The surface covered by this nanobody lies on a bacterial GNAT family N-acetyltransferase. It takes in parts of several helices, short pieces of strand and the loops between them, and it mixes prolines and aromatic rings with polar and charged side chains.

The target sequence is: MKQYRIDELRPKDHEEIKAYFEERFGSSQMEGVYWIPLDPDLLDEVQAAHAECQPFYFAVVLQPTTISFEFLIRTRNRVRCDCIRYANDAQRDSIIHFADSIFETLKILT

The starting nanobody is: QVQLQESGGGLVQAGGSLRLSCAASGSISSNYLMGWYRQAPGKQREFVAISTDTGADYAGSVKGRFTISRDNAKNTVYLQMNSLEPEDTAVYYCNVWQRNVFYWGQGTQVTVSA

The two are predicted to dock like this:
Amino acid sequence: MKQYRIDELRPKDHEEIKAYFEERFGSSQMEGVYWIPLDPDLLDEVQAAHAECQPFYFAVVLQPTTISFEFLIRTRNRVRCDCIRYANDAQRDSIIHFADSIFETLKILT
Amino acid sequence: QVQLQESGGGLVQAGGSLRLSCAASGSISSNYLMGWYRQAPGKQREFVAISTDTGADYAGSVKGRFTISRDNAKNTVYLQMNSLEPEDTAVYYCNVWQRNVFYWGQGTQVTVSA
């Protein structure tokens, strides 16, 4: 599974999610894309060893009726590196927990 | 759980420099991110810089002018701000990111006059 995706967002849900992300992660250069820092306690062995690549992030893609939490772990400091890889089980569970906590806070039905 | 105290704000002329400090205390995990955000009057809070133990990332508008650094022994992050411009005027907030939670400081005012 390459992402955690929620469909059927109502316009109010989309507005609240957008406000939530912009307040905490700022406006991005690409509309609807937010870079979320990965919890540094969850770095895998390669990622922990790649000091110059840190910090690591996952992307959230917000569209009018959908939101996707991407499981590809990436860095803003490199275009290509073997530290750029899909989330392991612990990282994936943390990303899903992050997503679900937002939906709970904003009272979004999923 | 996490307490943050910013210092080092003030009034400075354009082209000048300031160094902000932020000390974290409380329930701090063995690995965490510290960073700086800022909010100008009437604007949304925006990302400035973030530091890991060994790495850093910056907003495009401050890259090359601002440098983030950490003193891990003191759980303290610094923001060296050079070549300041009036557009840098804002309240600067320190934050800690750990276990998917942001912890925020109360902010320190930076004012850059022409």

Residues are numbered sequentially along each chain, without an antibody numbering scheme. Nothing here is measured in a laboratory: structures and outcomes alike are computed. Each candidate carries one swap and is compared with the template, the best design up to that point.

It would seem that swapping asparagine 100 to glycine leaves predicted affinity about where it was. In the binder's CDR3, Asn100 hydrogen-bonds to the side chain and backbone of the target's Ser94 and rests against Phe98. Glycine only grazes the target's Asp39 and Phe98, while the binder's Ile50 settles onto Pro37. The asparagine's bonds appear dispensable, and the template stays.

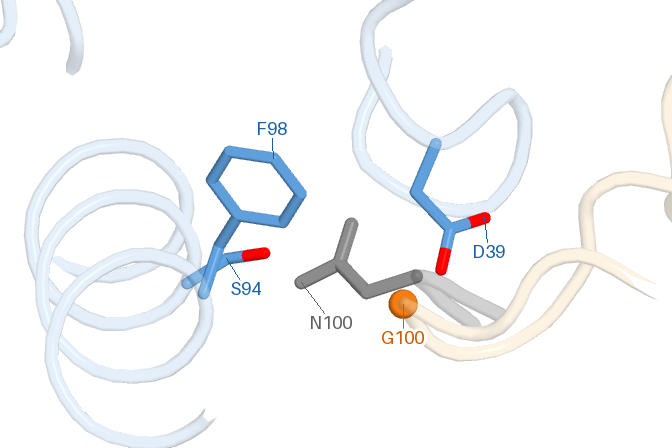
Asparagine 100 to glycine near the target's Asp39, Ser94 and Phe98, with the old side chain gray, the new one orange and target residues blue. Each close-up shows one of several predicted models, with close polar atoms joined by dashes; only those that persist from model to model count as bonds in the text.

Consider tyrosine 32 to asparagine, in CDR1. Relative to the template, computed affinity is neither raised nor lowered. Either side chain merely brushes the target's Pro40, so the ring probably contributes little. A backbone hydrogen bond from the binder's Ala56 to the target's Asn77 also disappears, at no evident cost.

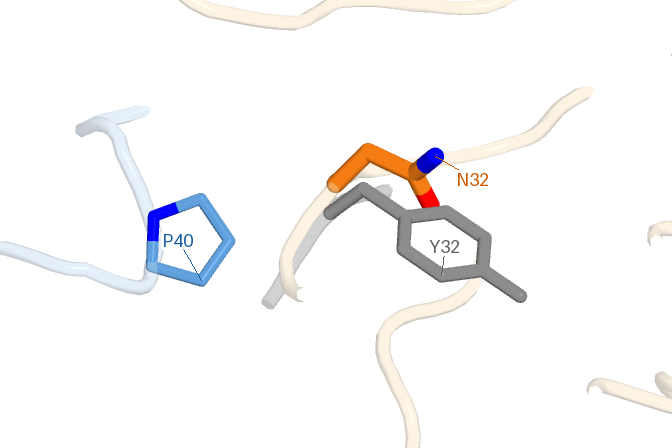
Tyrosine 32 to asparagine beside the target's Pro40.

With glycine 55 changed to arginine, in CDR2, modelled binding deteriorates. Glycine has only glancing contact with the target's Ala51 and Gln54. Arginine lies against Ala51 and Glu52 and bonds to the Glu52 backbone, but it brings its positive charge close to the target's Arg78. The binder also loses the hydrogen bonds from its Thr52 to Gln54 and from its Ala56 to Asn77. Repulsion and a disturbed loop may outweigh the new contacts.

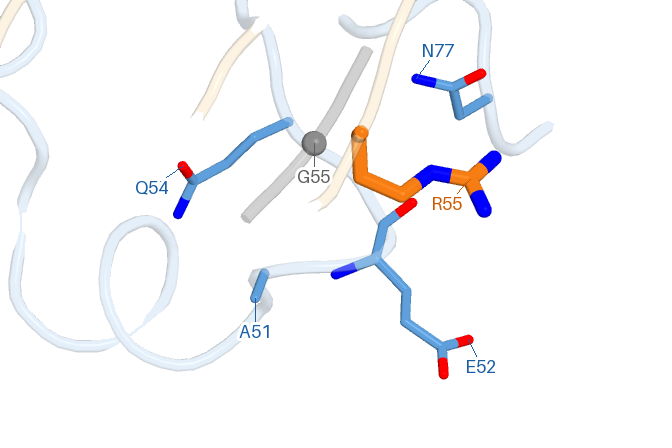
Glycine 55 to arginine among the target's Ala51, Glu52, Gln54 and Asn77.

Carrying aspartate 57 to asparagine, the binder forms a weaker predicted interaction than the template does. Asp57, in CDR2, makes a salt bridge with the target's Arg76, hydrogen-bonds to its Tyr57 and lies against Pro55 and Arg76. The asparagine candidate cannot be placed on the target with confidence. Since the amide keeps nearly the same shape, the missing negative charge is the likely cause.

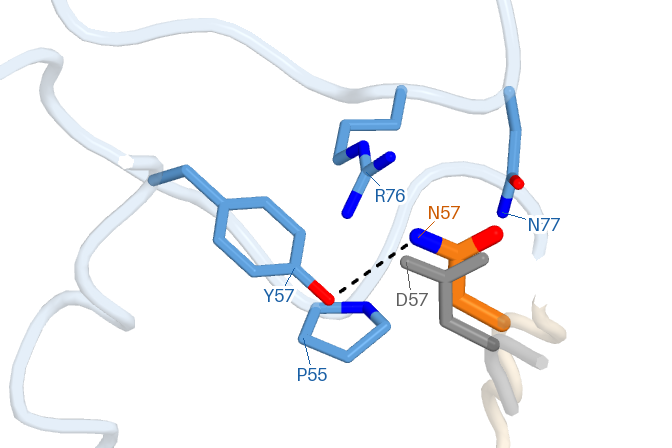
Aspartate 57 to asparagine with the target's Pro55, Tyr57, Arg76 and Asn77.

Under the swap of aspartate 57 to valine, the interface is expected to weaken. Again no reliable pose emerges, so new contacts cannot be described. A branched hydrocarbon can neither pair with the target's Arg76 nor bond to its Tyr57, which suggests that nonpolar contact is a poor substitute here.

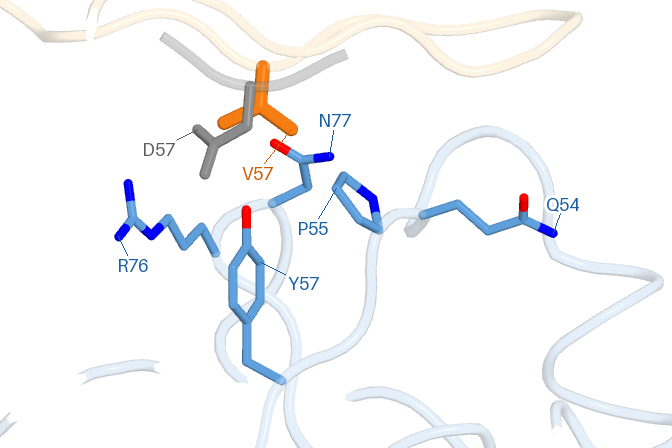
Aspartate 57 to valine near the target's Pro55, Tyr57 and Arg76.

Changing asparagine 100 to aspartate appears to lower predicted affinity. Aspartate gives up the bonds to the target's Ser94 and the packing on Phe98, keeping only a faint touch on Ser94. The binder's Ile50 gains Pro37, but its Trp97 leaves Ile36 and its Ala56 releases Asn77. Glycine sheds the Ser94 bonds harmlessly, so the trouble may be the added negative charge, with the target's Asp39 nearby.

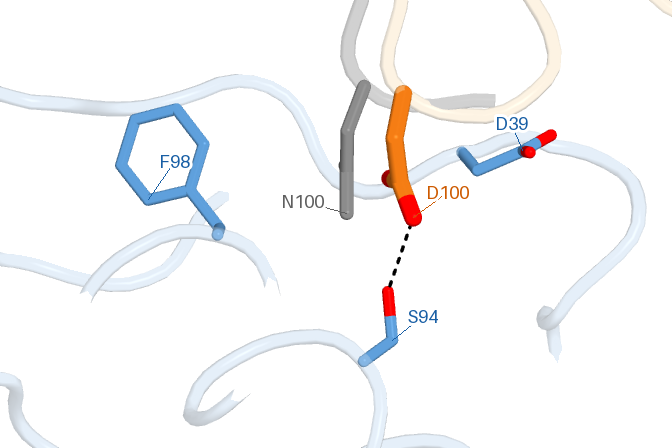
Asparagine 100 to aspartate with the target's Asp39, Ser94 and Phe98.

Take arginine 99 to histidine, in CDR3. Computed affinity is essentially unchanged. Arginine skims the target's Asp39 without forming a salt bridge, and histidine skims Asp39 and Asp41. Despite these acidic neighbors, the positive charge seems to earn little.

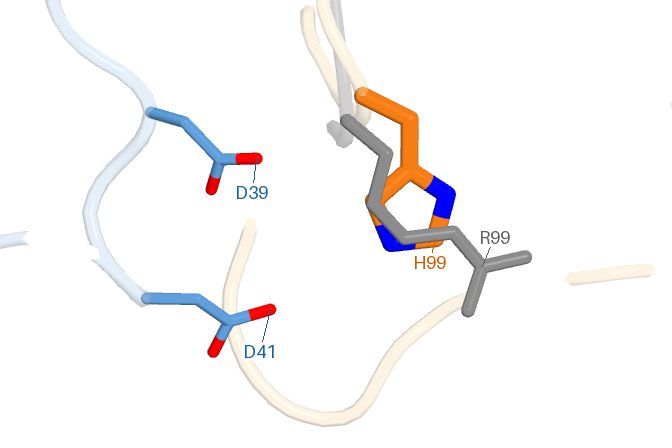
Arginine 99 to histidine beside the target's Asp39 and Asp41.

When tryptophan 97 becomes isoleucine, modelled binding falls below that of the template. This CDR3 tryptophan spreads across the target's Phe25, Ile36 and Pro37 and hydrogen-bonds to the Pro37 backbone. Isoleucine retains only the packing on Pro37. Although the binder's Ile50 also meets Pro37, its Asn100 loses Phe98 and the Ser94 backbone, and its Phe102 loses Arg24. A broad ring with a hydrogen-bond donor may help seat the whole loop.

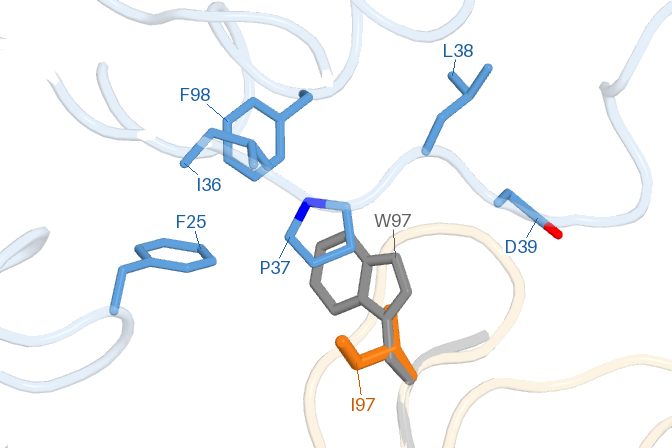
Tryptophan 97 to isoleucine with the target's Phe25, Ile36, Pro37 and Phe98.

Carrying leucine 33 to valine, the binder is predicted to engage the target more weakly. Leu33, in CDR1, sits against the target's Pro37 and Pro40, whose rings make good nonpolar partners. The valine candidate has no dependable pose. Being shorter and branched nearer the backbone, valine may fail to reach the prolines.

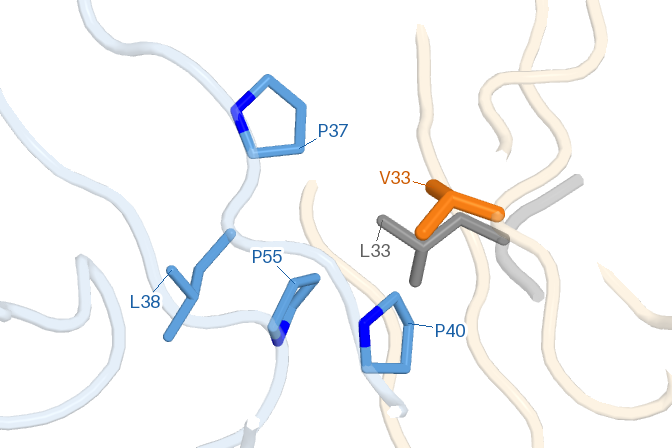
Leucine 33 to valine near the target's Pro37, Pro40 and Pro55.

Under tryptophan 97 to histidine, the modelled interface becomes neither stronger nor weaker. Histidine gives up the target's Phe25 and Ile36, but it keeps the hydrogen bond to the Pro37 backbone and lies against Pro37 and Asp39. The binder's Asn100 gains hydrogen bonds to the target's Asp39 and His97, its Ile50 meets Pro37, and its Phe102 leaves Arg24. Set beside isoleucine, this suggests that a ring bearing an NH donor matters more than bulk alone. The template keeps tryptophan.

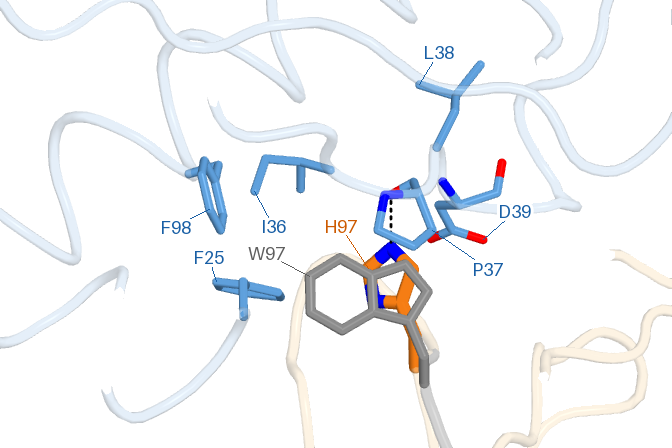
Tryptophan 97 to histidine among the target's Phe25, Ile36, Pro37 and Asp39.

It would seem that isoleucine 50 to tyrosine raises predicted affinity. In CDR2, Ile50 only just reaches the target's Pro37, Pro55 and Tyr57. Tyrosine makes full contact with Pro37 and Tyr57, although the binder's Leu33 slips off Pro40. Aromatic rings pair well with proline, and the larger side chain probably fills space that isoleucine leaves open. This candidate becomes the template.

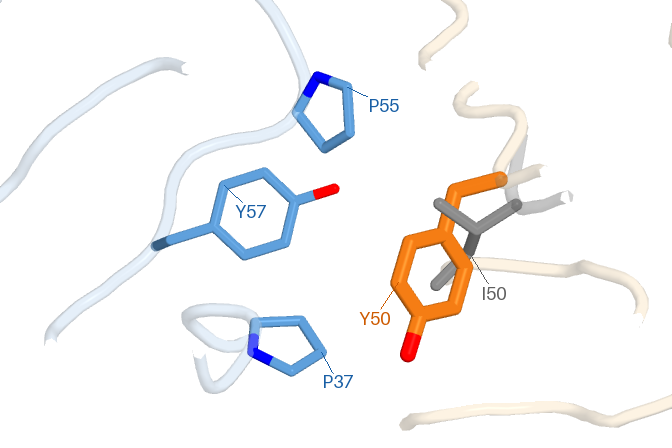
Isoleucine 50 to tyrosine with the target's Pro37, Pro55 and Tyr57.

Consider phenylalanine 102 to valine, in CDR3. Computed affinity stays level with that of the Tyr50 template. Phenylalanine contacts the target's Arg24, Phe25 and Pro37, whereas valine holds only Arg24, and the binder's Leu33 regains Pro40. The aromatic ring appears unnecessary, but the swap is not kept.

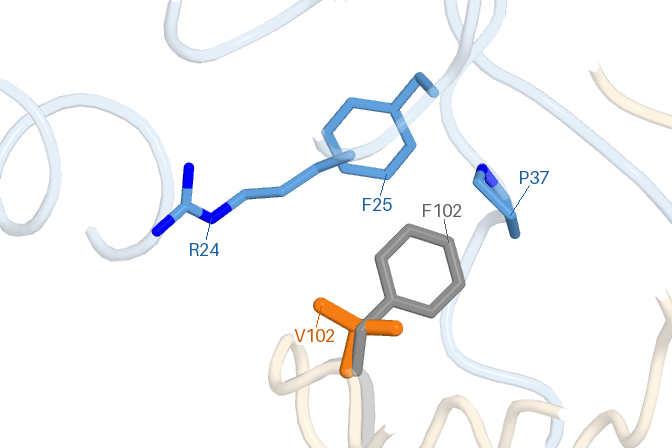
Phenylalanine 102 to valine near the target's Arg24, Phe25 and Pro37.

With leucine 33 changed to arginine, modelled binding deteriorates sharply. In this template leucine rests on the target's Pro37 and Pro55, while the arginine candidate finds no trustworthy placement. Proline rings offer nothing to balance a charge, so burying a long, charged side chain against them is presumably costly.

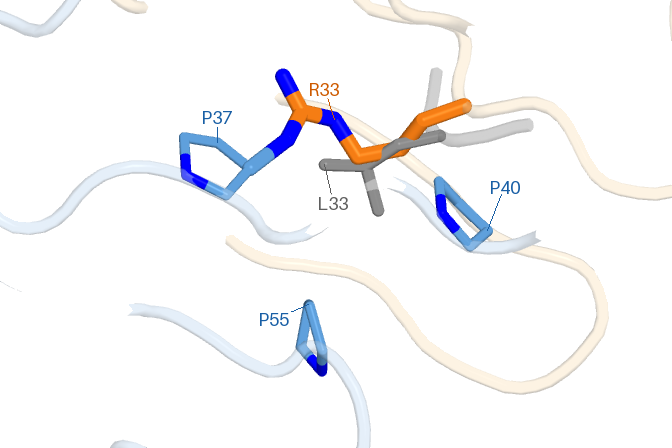
Leucine 33 to arginine with the target's Pro37, Pro40 and Pro55.

Carrying aspartate 57 to glutamate, the binder forms a far weaker predicted interaction. Glutamate preserves both the salt bridge to the target's Arg76 and the hydrogen bond to its Tyr57, and its packing shifts from Pro55 to Tyr57. The binder's Ala56 loses its bond to Asn77, while its Leu33 gains Pro40. These modest changes do not explain so large a drop. The extra methylene may strain the loop; charge alone is evidently not enough.

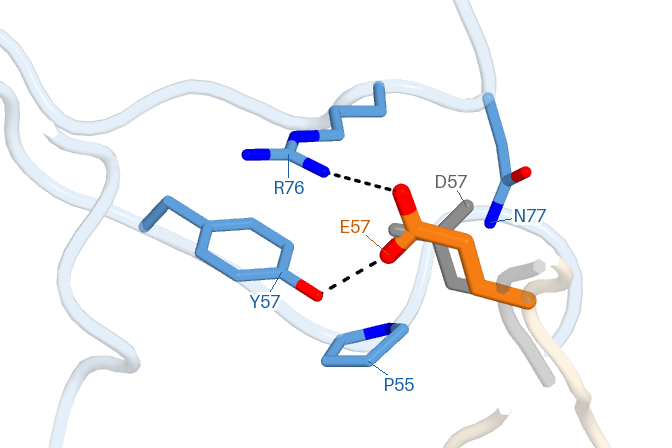
Aspartate 57 to glutamate with the target's Pro55, Tyr57, Arg76 and Asn77.

Under phenylalanine 102 to leucine, the interface is expected to strengthen. Leucine keeps the contact with the target's Arg24 and gives up Phe25 and Pro37, while a hydrogen bond appears in CDR1 between the binder's Ser29 and the target's Asp41. Valine also holds Arg24 without any gain, so the local contacts do not account for the difference. Leucine may let the binder settle more comfortably. The new template carries Tyr50 and Leu102.

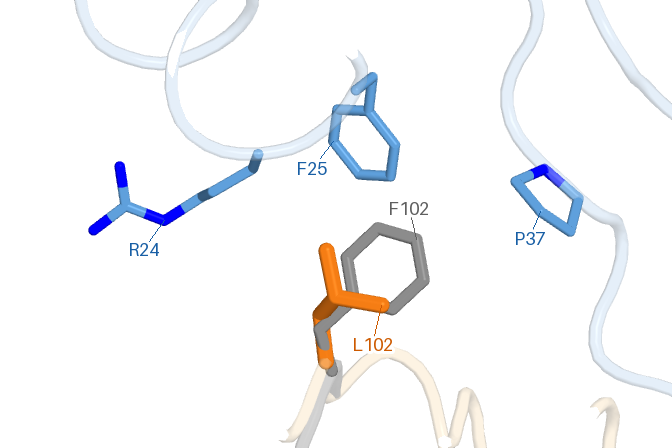
Phenylalanine 102 to leucine near the target's Arg24, Phe25 and Pro37.

Swapping aspartate 57 to phenylalanine appears to reduce predicted affinity. The ring still lies against the target's Pro55 and Arg76, but the salt bridge and the contacts with its Tyr57 are gone. With asparagine, valine and glutamate also faring worse, the site seems to need both a negative charge and a short reach.

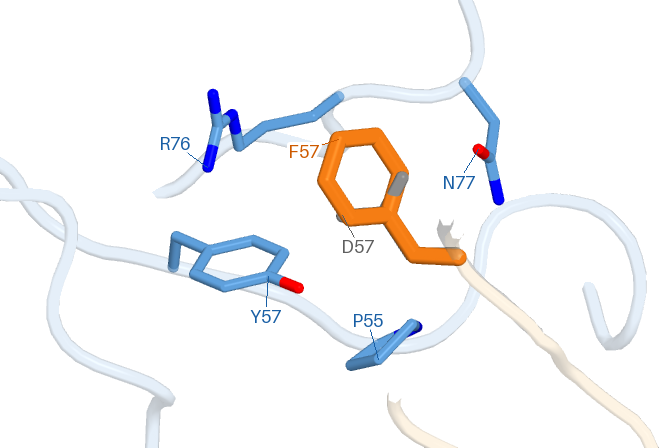
Aspartate 57 to phenylalanine among the target's Pro55, Tyr57 and Arg76.

Now take tryptophan 97 to serine. Computed affinity drops far below the template's. Tryptophan here covers the target's Phe25, Ile36, Pro37 and Phe98 and bonds to the Pro37 backbone, whereas serine makes no lasting contact. The binder's Arg99 gains a backbone bond to Asp39, its Leu102 shifts from Arg24 to Phe25, and its Ser29 releases Asp41. Serine can donate a hydrogen bond, but it is probably too short to reach Pro37 or cover this nonpolar patch.

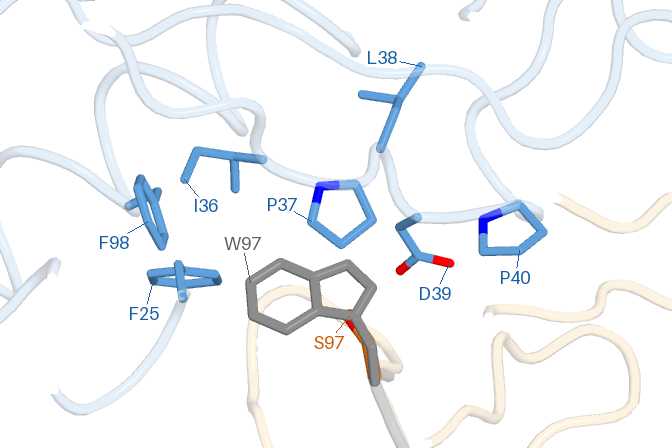
Tryptophan 97 to serine with the target's Phe25, Ile36, Pro37 and Phe98.

When leucine 33 becomes methionine, modelled binding holds steady. Methionine keeps the target's Pro37 and Pro55 and adds Pro40, while the binder's Tyr50 loses contact with Tyr57. Unlike valine or arginine, it offers both sufficient reach and a nonpolar surface, which may be why it is tolerated. Leucine stays in the template.

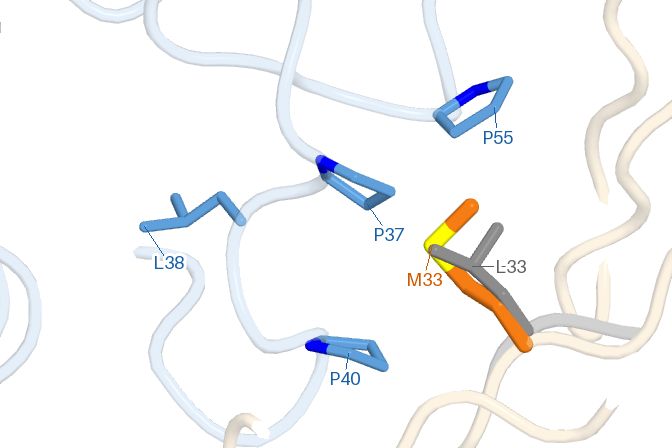
Leucine 33 to methionine beside the target's Pro37, Pro40 and Pro55.

Carrying threonine 52 to serine, the binder forms a stronger predicted interaction than the template does. Both hydroxyls hydrogen-bond to the target's Gln54, but serine lacks the methyl group and no longer presses on Pro55. The binder's Leu102 gains Phe25, and its Tyr50 loses Tyr57. The contacts give no clear reason for the gain, though a smaller side chain may ease the fit of CDR2. The swap is kept.

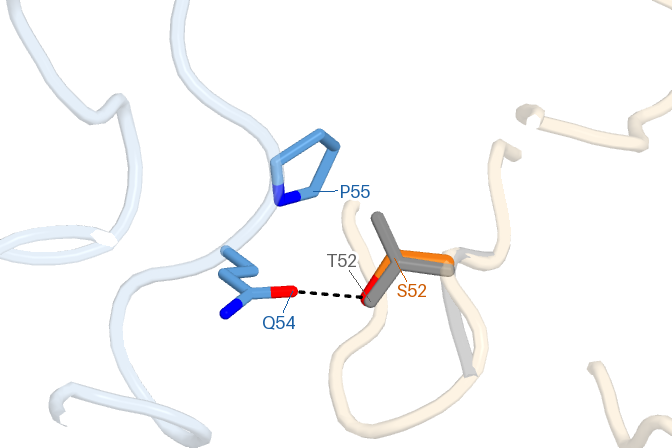
Threonine 52 to serine with the target's Gln54 and Pro55.

The best design overall combines isoleucine 50 to tyrosine, phenylalanine 102 to leucine and threonine 52 to serine. Its interface is modelled with confidence, and its predicted binding is far better than that of the starting nanobody.

Its sequence is: QVQLQESGGGLVQAGGSLRLSCAASGSISSNYLMGWYRQAPGKQREFVAYSSDTGADYAGSVKGRFTISRDNAKNTVYLQMNSLEPEDTAVYYCNVWQRNVLYWGQGTQVTVSA

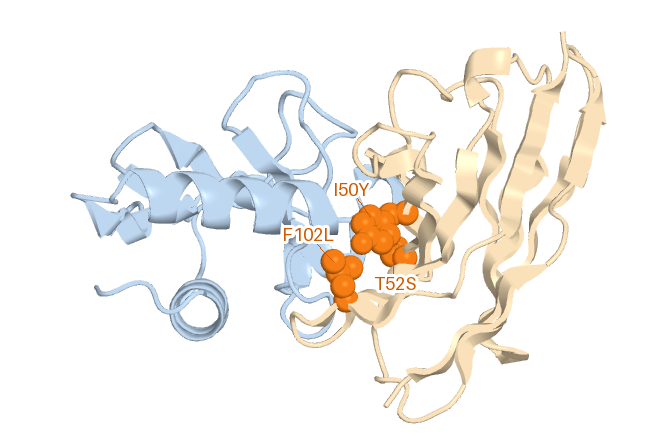
The whole final complex, with the target pale blue, the binder pale orange and the side chains that differ from the start as orange spheres.

The predictions favor a binder that surrounds the target's Pro37 with well-fitted side chains. Binder position 97 does best with a ring that donates a hydrogen bond to the Pro37 backbone, either tryptophan or histidine. Position 33 suits leucine or methionine against the prolines, and position 50 prefers tyrosine to isoleucine. Beside this patch, position 57 calls specifically for aspartate, paired with the target's Arg76 and Tyr57. Serine at 52, bonded to Gln54, and leucine at 102, against Arg24 and Phe25, complete the preferred set, while positions 32 and 99 accept the swaps tried.

The same predictions argue against valine or arginine at 33, isoleucine or serine at 97, arginine at 55 near the target's Arg78, and aspartate at 100. They also disfavor every replacement tried for the binder's Asp57, even the similarly charged glutamate.